# Nanobody design against FAD assembly factor SdhE

The target was FAD assembly factor SdhE from Spongiibacteraceae.

Target sequence: MYTENEIKRIYWGCRRGMLELDLVMVPFFEQRFRQLAERDQQRFVRLLECEDTQLFQWFLGKEQPEDADLAAIVEAINAFSKGTAP

Starting nanobody, numbered sequentially along the chain: QVQLVESGGGLVQAGGSLRLSCAASGRTSSLRAMAWFRQAPGKEREFVAAVVYSRYTAYADSVKGRFTISRDNAKNTVFLQMNSLKPEDTAVYYCAASSSIMGILSAEGLDYWGQGTQVTVSS

Folding the sequences together gives this model.
Amino acid sequence: MYTENEIKRIYWGCRRGMLELDLVMVPFFEQRFRQLAERDQQRFVRLLECEDTQLFQWFLGKEQPEDADLAAIVEAINAFSKGTAP
Amino acid sequence: QVQLVESGGGLVQAGGSLRLSCAASGRTSSLRAMAWFRQAPGKEREFVAAVVYSRYTAYADSVKGRFTISRDNAKNTVFLQMNSLKPEDTAVYYCAASSSIMGILSAEGLDYWGQGTQVTVSS
């Protein structure tokens, strides 16, 4: 389980400075992260360690992560982005 | 499938304000993002602002702090409030929309486009 201070640090990690990544990651974090199982929360935190150019390719769907844990969380993020209506 | 109609453009003195509107009609339920782009004479169409899920926004550095994008989901309308206008803001402003979030900061990522509205800022 993550403390409130850890949650703040994770949020800051979602803010990449690349606007398209922010528009994908920040909504997912704010709306879904606390509701994820602990395993998926850990996957998300690992995802934050990846480079922006790699994240961009994965979210575009041009590449797939080789790591199964990263692939699972990327798939969850992409499903959220496609399935959420305003 | 989706039609976008811009309004609110015009001539304004530097330092002034304008509010652009874009009404979406047709099969709008699949739209995830709406954006404003602009094109000055002799230049490529450039990103101005976007809104995702009616509240997550992004702005080009050149307009940050002066322009505000918002969306009224009940009416499928997006607005661009433009304050502190400068002559370099003169352009045709285009409303655009997409069913996907990725790639919306470049023109190639947008599925639907309006016909544009002229904004002219005189010094």

All structures and binding outcomes here were computed, and none was tested by experiment.

## The CDR loops along target Leu19–Pro27 and Phe80–Thr84

Round 1 made Val52Pro/Tyr53Arg in the starting nanobody, the first template. In CDR2, Val52 had packed against target Leu23, while Tyr53 lay on target Pro27 and Thr84 and hydrogen-bonded to the Ser81 backbone. Predicted affinity went down. No reliable binding pose emerged; proline may have distorted the loop, but the two mutations were not separated.

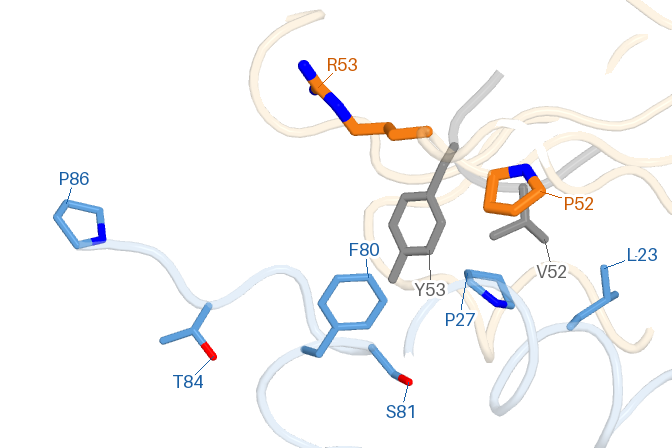
Val52Pro/Tyr53Arg near target Leu23, Pro27, Ser81 and Thr84, with old side chains gray, new ones orange and target residues blue. Dashes in these pictures mark polar contacts in a single prediction; the discussion ignores those that don't recur across predictions.

Round 2 tried Ile104Asn in CDR3, where the backbone had hydrogen-bonded to target Glu20. Relative to the template, modelled binding was impaired. The nanobody could not be placed with confidence. Asparagine offers the same backbone, so the nonpolar side chain probably helped hold the loop in position.

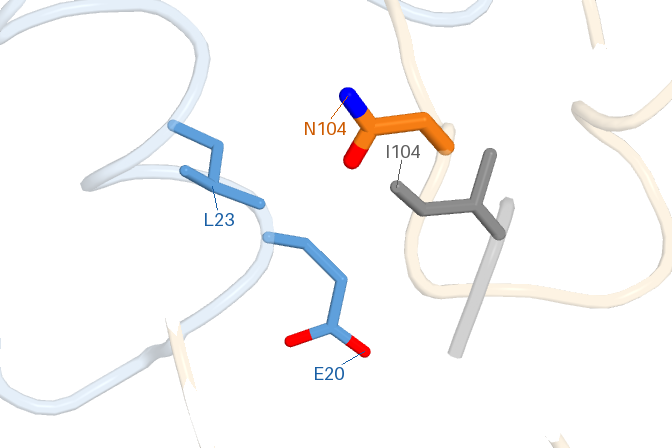
Ile104Asn near target Glu20 and Leu23.

Round 3 logged Arg32Ser/Leu105Gln. Arg32, in CDR1, had hydrogen-bonded to the backbone of target Lys82 and Thr84. Leu105 had rested on target Leu19 and Glu20, with a backbone hydrogen bond to the latter. Expected affinity worsened. The pose was uncertain, perhaps because serine lacked reach or glutamine suited a nonpolar contact poorly.

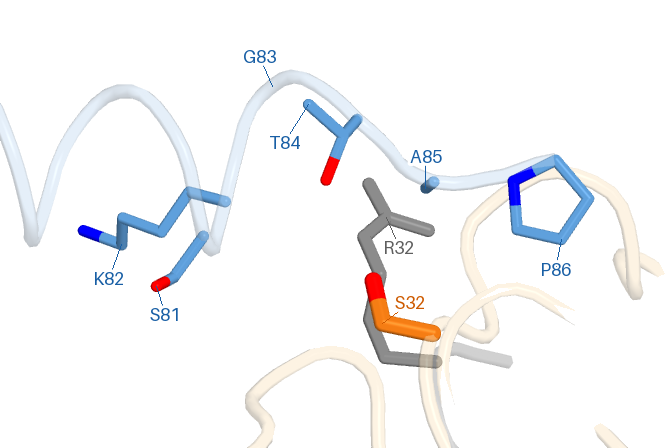
Arg32Ser beside the target stretch from Ser81 to Pro86.

Round 4 introduced Ser99Arg at a CDR3 position with no stable target contact. In the modelled complex, the change was roughly affinity-neutral. Arginine found no steady partner either, which likely explained the result. The starting design remained the template.

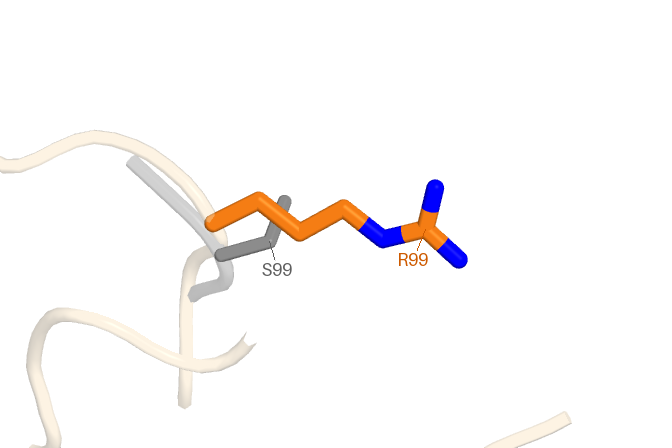
Ser99Arg, with no target residue close enough to be drawn.

Round 5 made Tyr53Leu, replacing the ring that met target Pro27, Ser81 and Thr84. Predicted affinity rose sharply, and this variant became the template. Leu53 packed against target Phe80, Arg32 gained hydrogen bonds to the backbone of target Phe80 and Ser81, and Ile101 bonded backbone to backbone with that serine. The smaller, nonpolar residue may have let the loops settle against this helix end, outweighing the lost backbone bonds from nanobody residues 103–105 to target Glu20.

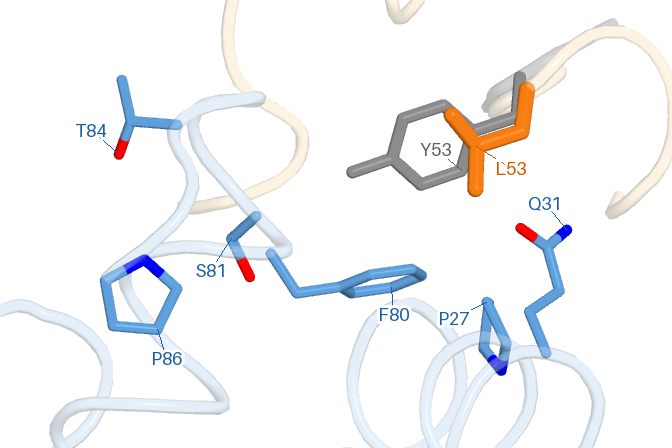
Tyr53Leu near target Pro27, Phe80, Ser81 and Thr84.

## Around target Phe80, Ser81 and Glu30

Round 6 combined Ser99Thr/Ile101Leu. Ser99 had grazed target Ser81 and Lys82, and Ile101 had contacted target Val24, Phe80 and Ser81. Carrying both mutations, the nanobody improved in predicted binding and became the template. Leu101 gave up Val24 but kept the other contacts, and Thr99 stayed peripheral. Target Glu20 gained packing from Met102 and recovered its bonds to the Gly103 and Ile104 backbones. CDR3 seemed better seated, though neither mutation could be credited alone.

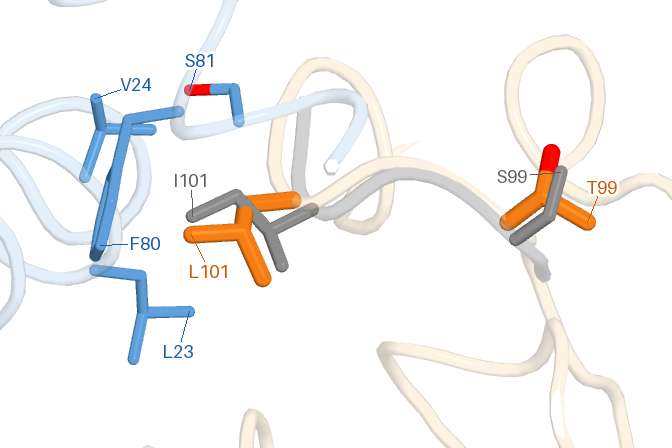
Ser99Thr/Ile101Leu near target Leu23, Val24, Phe80 and Ser81.

Round 7 logged Tyr56His/Leu101Phe. Tyr56 had covered target Val26, Pro27 and Glu30, hydrogen-bonding to the glutamate, while Leu101 sat against target Phe80 and Ser81. Computed affinity worsened greatly. His56 kept the hydrogen bond but packed only against Pro27. Phe101 added target Leu23, Val24 and Pro27, yet neighbouring Met102 lost target Glu20, Phe56 and Leu60. The larger ring may have displaced the methionine, and thinner packing at position 56 may also have hurt.

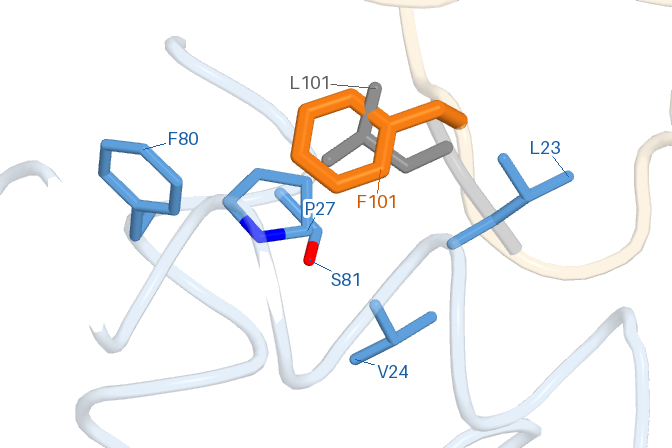
Leu101Phe near target Leu23, Val24, Pro27, Phe80 and Ser81.

Round 8 tested Arg32Gly/Tyr59Leu. Arg32 had bonded to the backbone of target Phe80 and Ser81 and leaned on Lys82 and Gly83; Tyr59 had only brushed target Leu19. The pair was predicted to reduce affinity. Leu59 remained marginal and Gly32 made no lasting contact, so losing arginine's hydrogen bonds was the likelier cause.

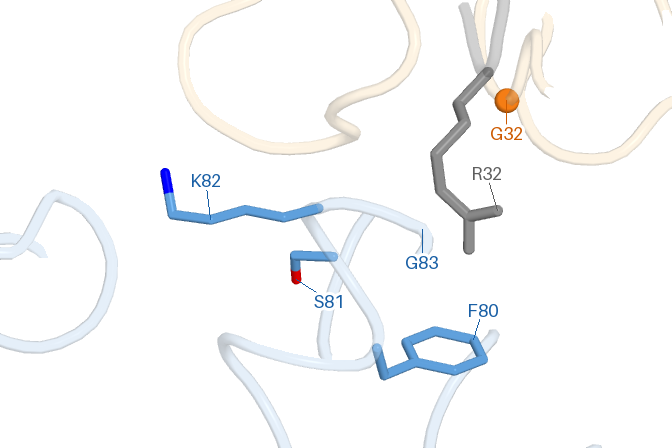
Arg32Gly near target Phe80, Ser81, Lys82 and Gly83.

## The patch at target Leu19, Glu20 and Leu23

Round 9 made Leu105Phe, enlarging the side chain that lay on target Leu19 and Glu20. Predicted affinity fell steeply. Phe105 kept both contacts and added target Leu23, but Glu20 lost its packing with Met102 and its bonds to the Gly103 and Ile104 backbones. The extra bulk probably pushed that part of CDR3 off the glutamate.

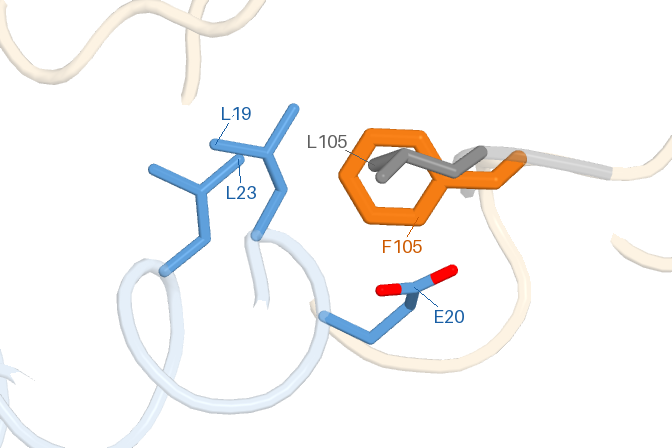
Leu105Phe near target Leu19, Glu20 and Leu23.

Round 10 tried Thr57Ala/Leu105His, changing the same leucine and a threonine that had skimmed target Leu23. Against the template, modelled binding was severely impaired. No dependable pose was found. Together with the glutamine and phenylalanine variants, this suggested that position 105 preferred an aliphatic side chain, although Thr57Ala could have contributed.

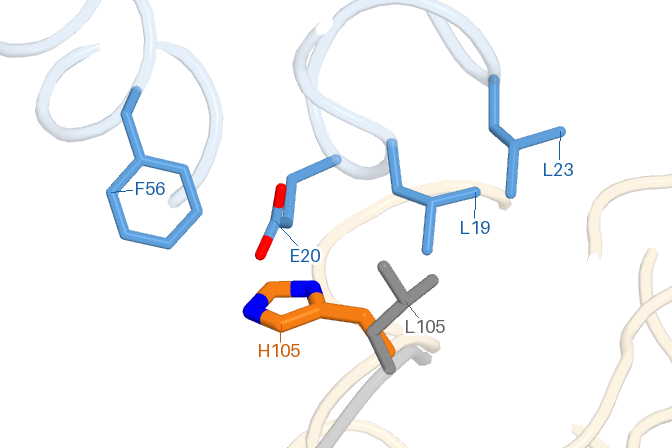
Leu105His near target Leu19, Glu20, Leu23 and Phe56.

## Across the target helices, from Lys82 to Leu19

Round 11 logged Ser100Trp/Leu101Trp. Ser100 had lightly touched target Ser81 and Lys82, and Leu101 had packed against target Phe80 and Ser81. Expected affinity worsened markedly. Trp100 lay on Ser81 and Lys82. Trp101 hydrogen-bonded to the backbone of target Leu23 but lacked the Phe80 contact and the backbone bond to Ser81. Crowding may have shifted the loop, and new bonds from Tyr56 to target Gln31 and Leu105 to target Glu20 did not compensate.

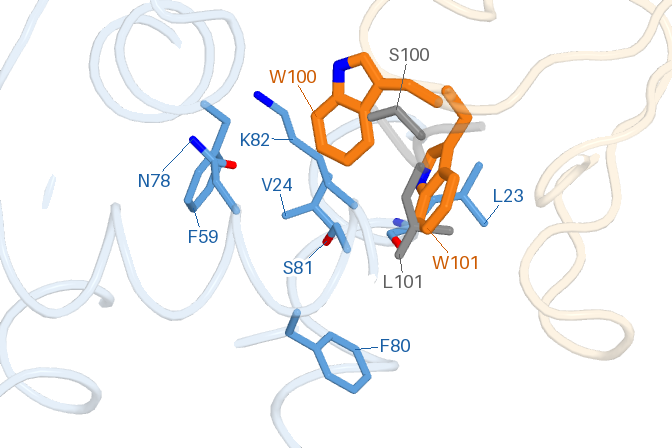
Ser100Trp/Leu101Trp near target Leu23, Phe80, Ser81 and Lys82.

Round 12 introduced Tyr56Asn/Tyr59Phe. Tyr56 had spanned target Val26, Pro27 and Glu30, whereas Tyr59 scarcely reached target Leu19. In the computed complex, this was an affinity-reducing change. Nanobody Phe59 stayed at the fringe, and Asn56 kept the Glu30 hydrogen bond but packed only against Pro27. As with histidine, the bond alone seemed unable to replace tyrosine's broad ring.

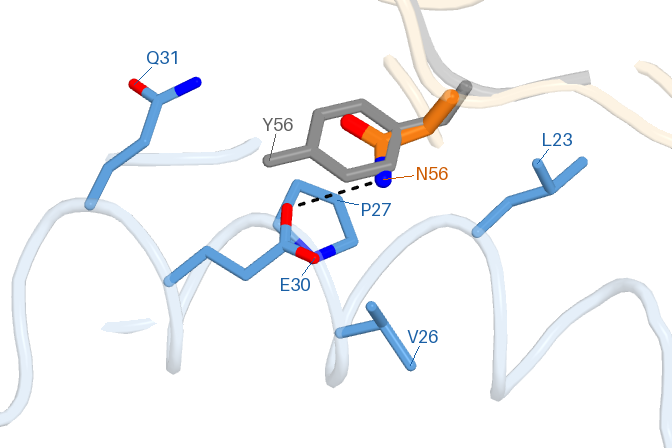
Tyr56Asn near target Val26, Pro27, Glu30 and Gln31.

Round 13 made Ser100Val/Leu101Arg, replacing the serine bordering target Ser81 and Lys82 and the leucine on target Phe80 and Ser81. Predicted affinity dropped sharply. The model gave no trustworthy pose, possibly because arginine brought a charge into largely nonpolar surroundings.

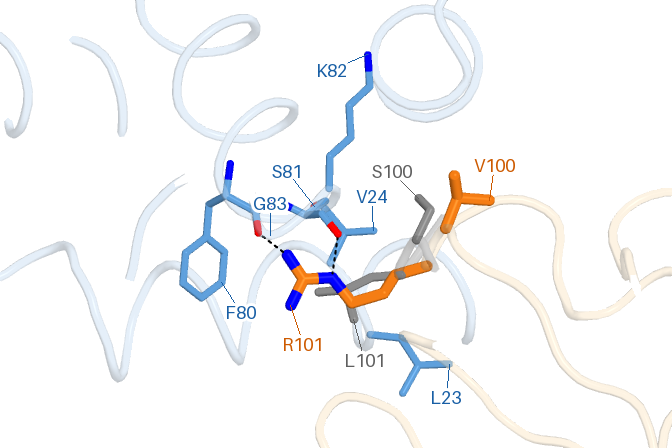
Ser100Val/Leu101Arg near target Val24, Phe80, Ser81 and Lys82.

Round 14 tested Arg32Tyr/Gly103Val. Arg32 had bonded to the backbone of target Phe80 and Ser81, and the Gly103 backbone to target Glu20. With these mutations, predicted binding was strongly impaired. The pose was unresolved. Tyrosine may have failed to replace arginine's bonds, or valine may have strained a turn that needed glycine.

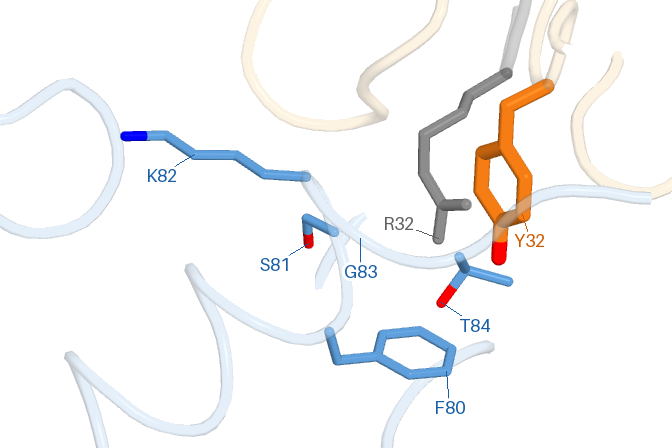
Arg32Tyr beside the target stretch from Phe80 to Thr84.

Round 15 logged Ala58Gly/Ser100Asn, still on the round 6 template. Ala58 had packed against target Leu19 and Leu23, and Ser100 had grazed target Ser81 and Lys82. Computed affinity improved, and the variant became the template. Gly58 made little contact, but framework Phe47 now met target Leu19, and Asn100 rested on Lys82. Met102 lost target Glu20, and Ile104 lost both its Glu20 bond and its contact with target Leu23. Removing the methyl may have let the framework approach, though the asparagine could equally have mattered.

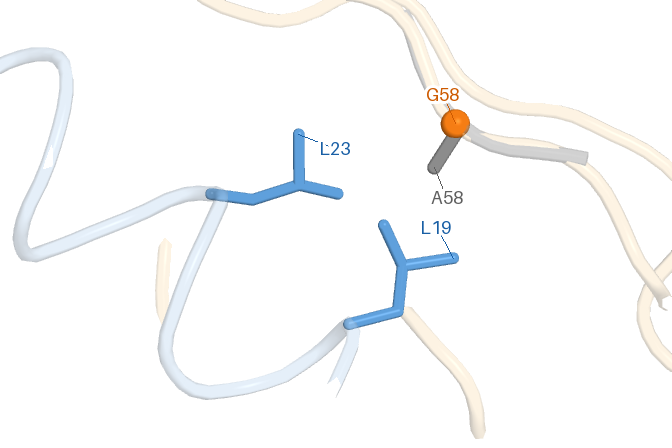
Ala58Gly near target Leu19 and Leu23.

Round 16 tried Arg32Gln/Gly103Val. Arg32 had bonded to the backbone of target Phe80 and Ser81 and touched Gly83; Gly103 had just reached target Leu60. The pair was predicted to reduce affinity greatly and was dropped. Gln32 kept both hydrogen bonds but lost Gly83, and Val103 had no stable contact. These small differences did not explain so large a fall, though valine, shared with round 14, may have strained CDR3.

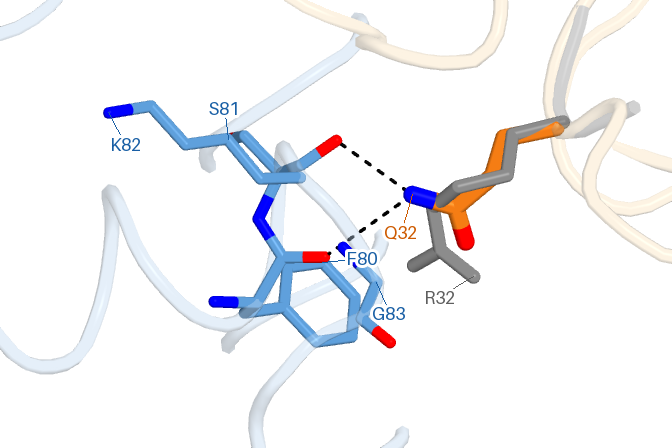
Arg32Gln near target Phe80, Ser81, Lys82 and Gly83.

## The whole interface

The best design came from round 15 and carried Tyr53Leu/Ala58Gly/Ser99Thr/Ser100Asn/Ile101Leu. Its interface was modelled with confidence, and its predicted binding was far better than the starting nanobody's.

Final sequence: QVQLVESGGGLVQAGGSLRLSCAASGRTSSLRAMAWFRQAPGKEREFVAAVVLSRYTGYADSVKGRFTISRDNAKNTVFLQMNSLKPEDTAVYYCAASTNLMGILSAEGLDYWGQGTQVTVSS

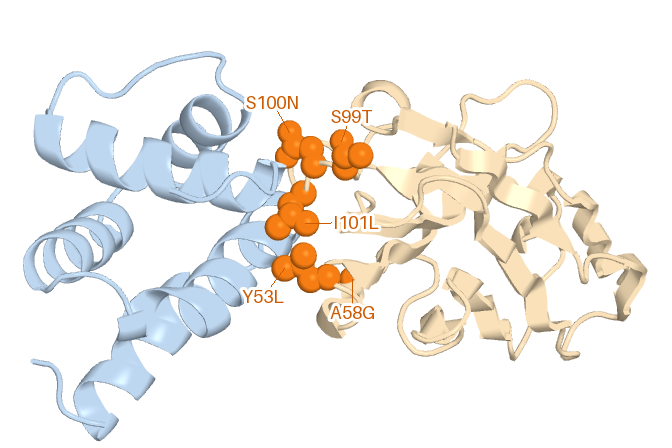
The final complex, with the target pale blue, the nanobody pale orange and side chains that differ from the start as orange spheres.

The predictions favored medium-sized nonpolar side chains at the core: Leu53 and Leu101 on target Phe80, and Leu105 on target Leu19 and Glu20. Around them, they favored Arg32 bonding to the target backbone at Phe80 and Ser81, and Tyr56 covering target Val26, Pro27 and Glu30. Met102, against target Val24, Phe56, Phe59 and Leu60, and Arg55, salt-bridged to target Glu30, also carried the interface but were never varied. Gly58 and Asn100 were favored as a pair.

The clearest thing to avoid was a ring at nanobody position 105, followed by asparagine at 104. Paired mutations also argued against aromatic or charged residues at 101, smaller ones at 56, valine at 103 and replacing Arg32. Overall, the predictions favored side chains that let the loops lie close to the target over bulkier ones that merely touched more of it.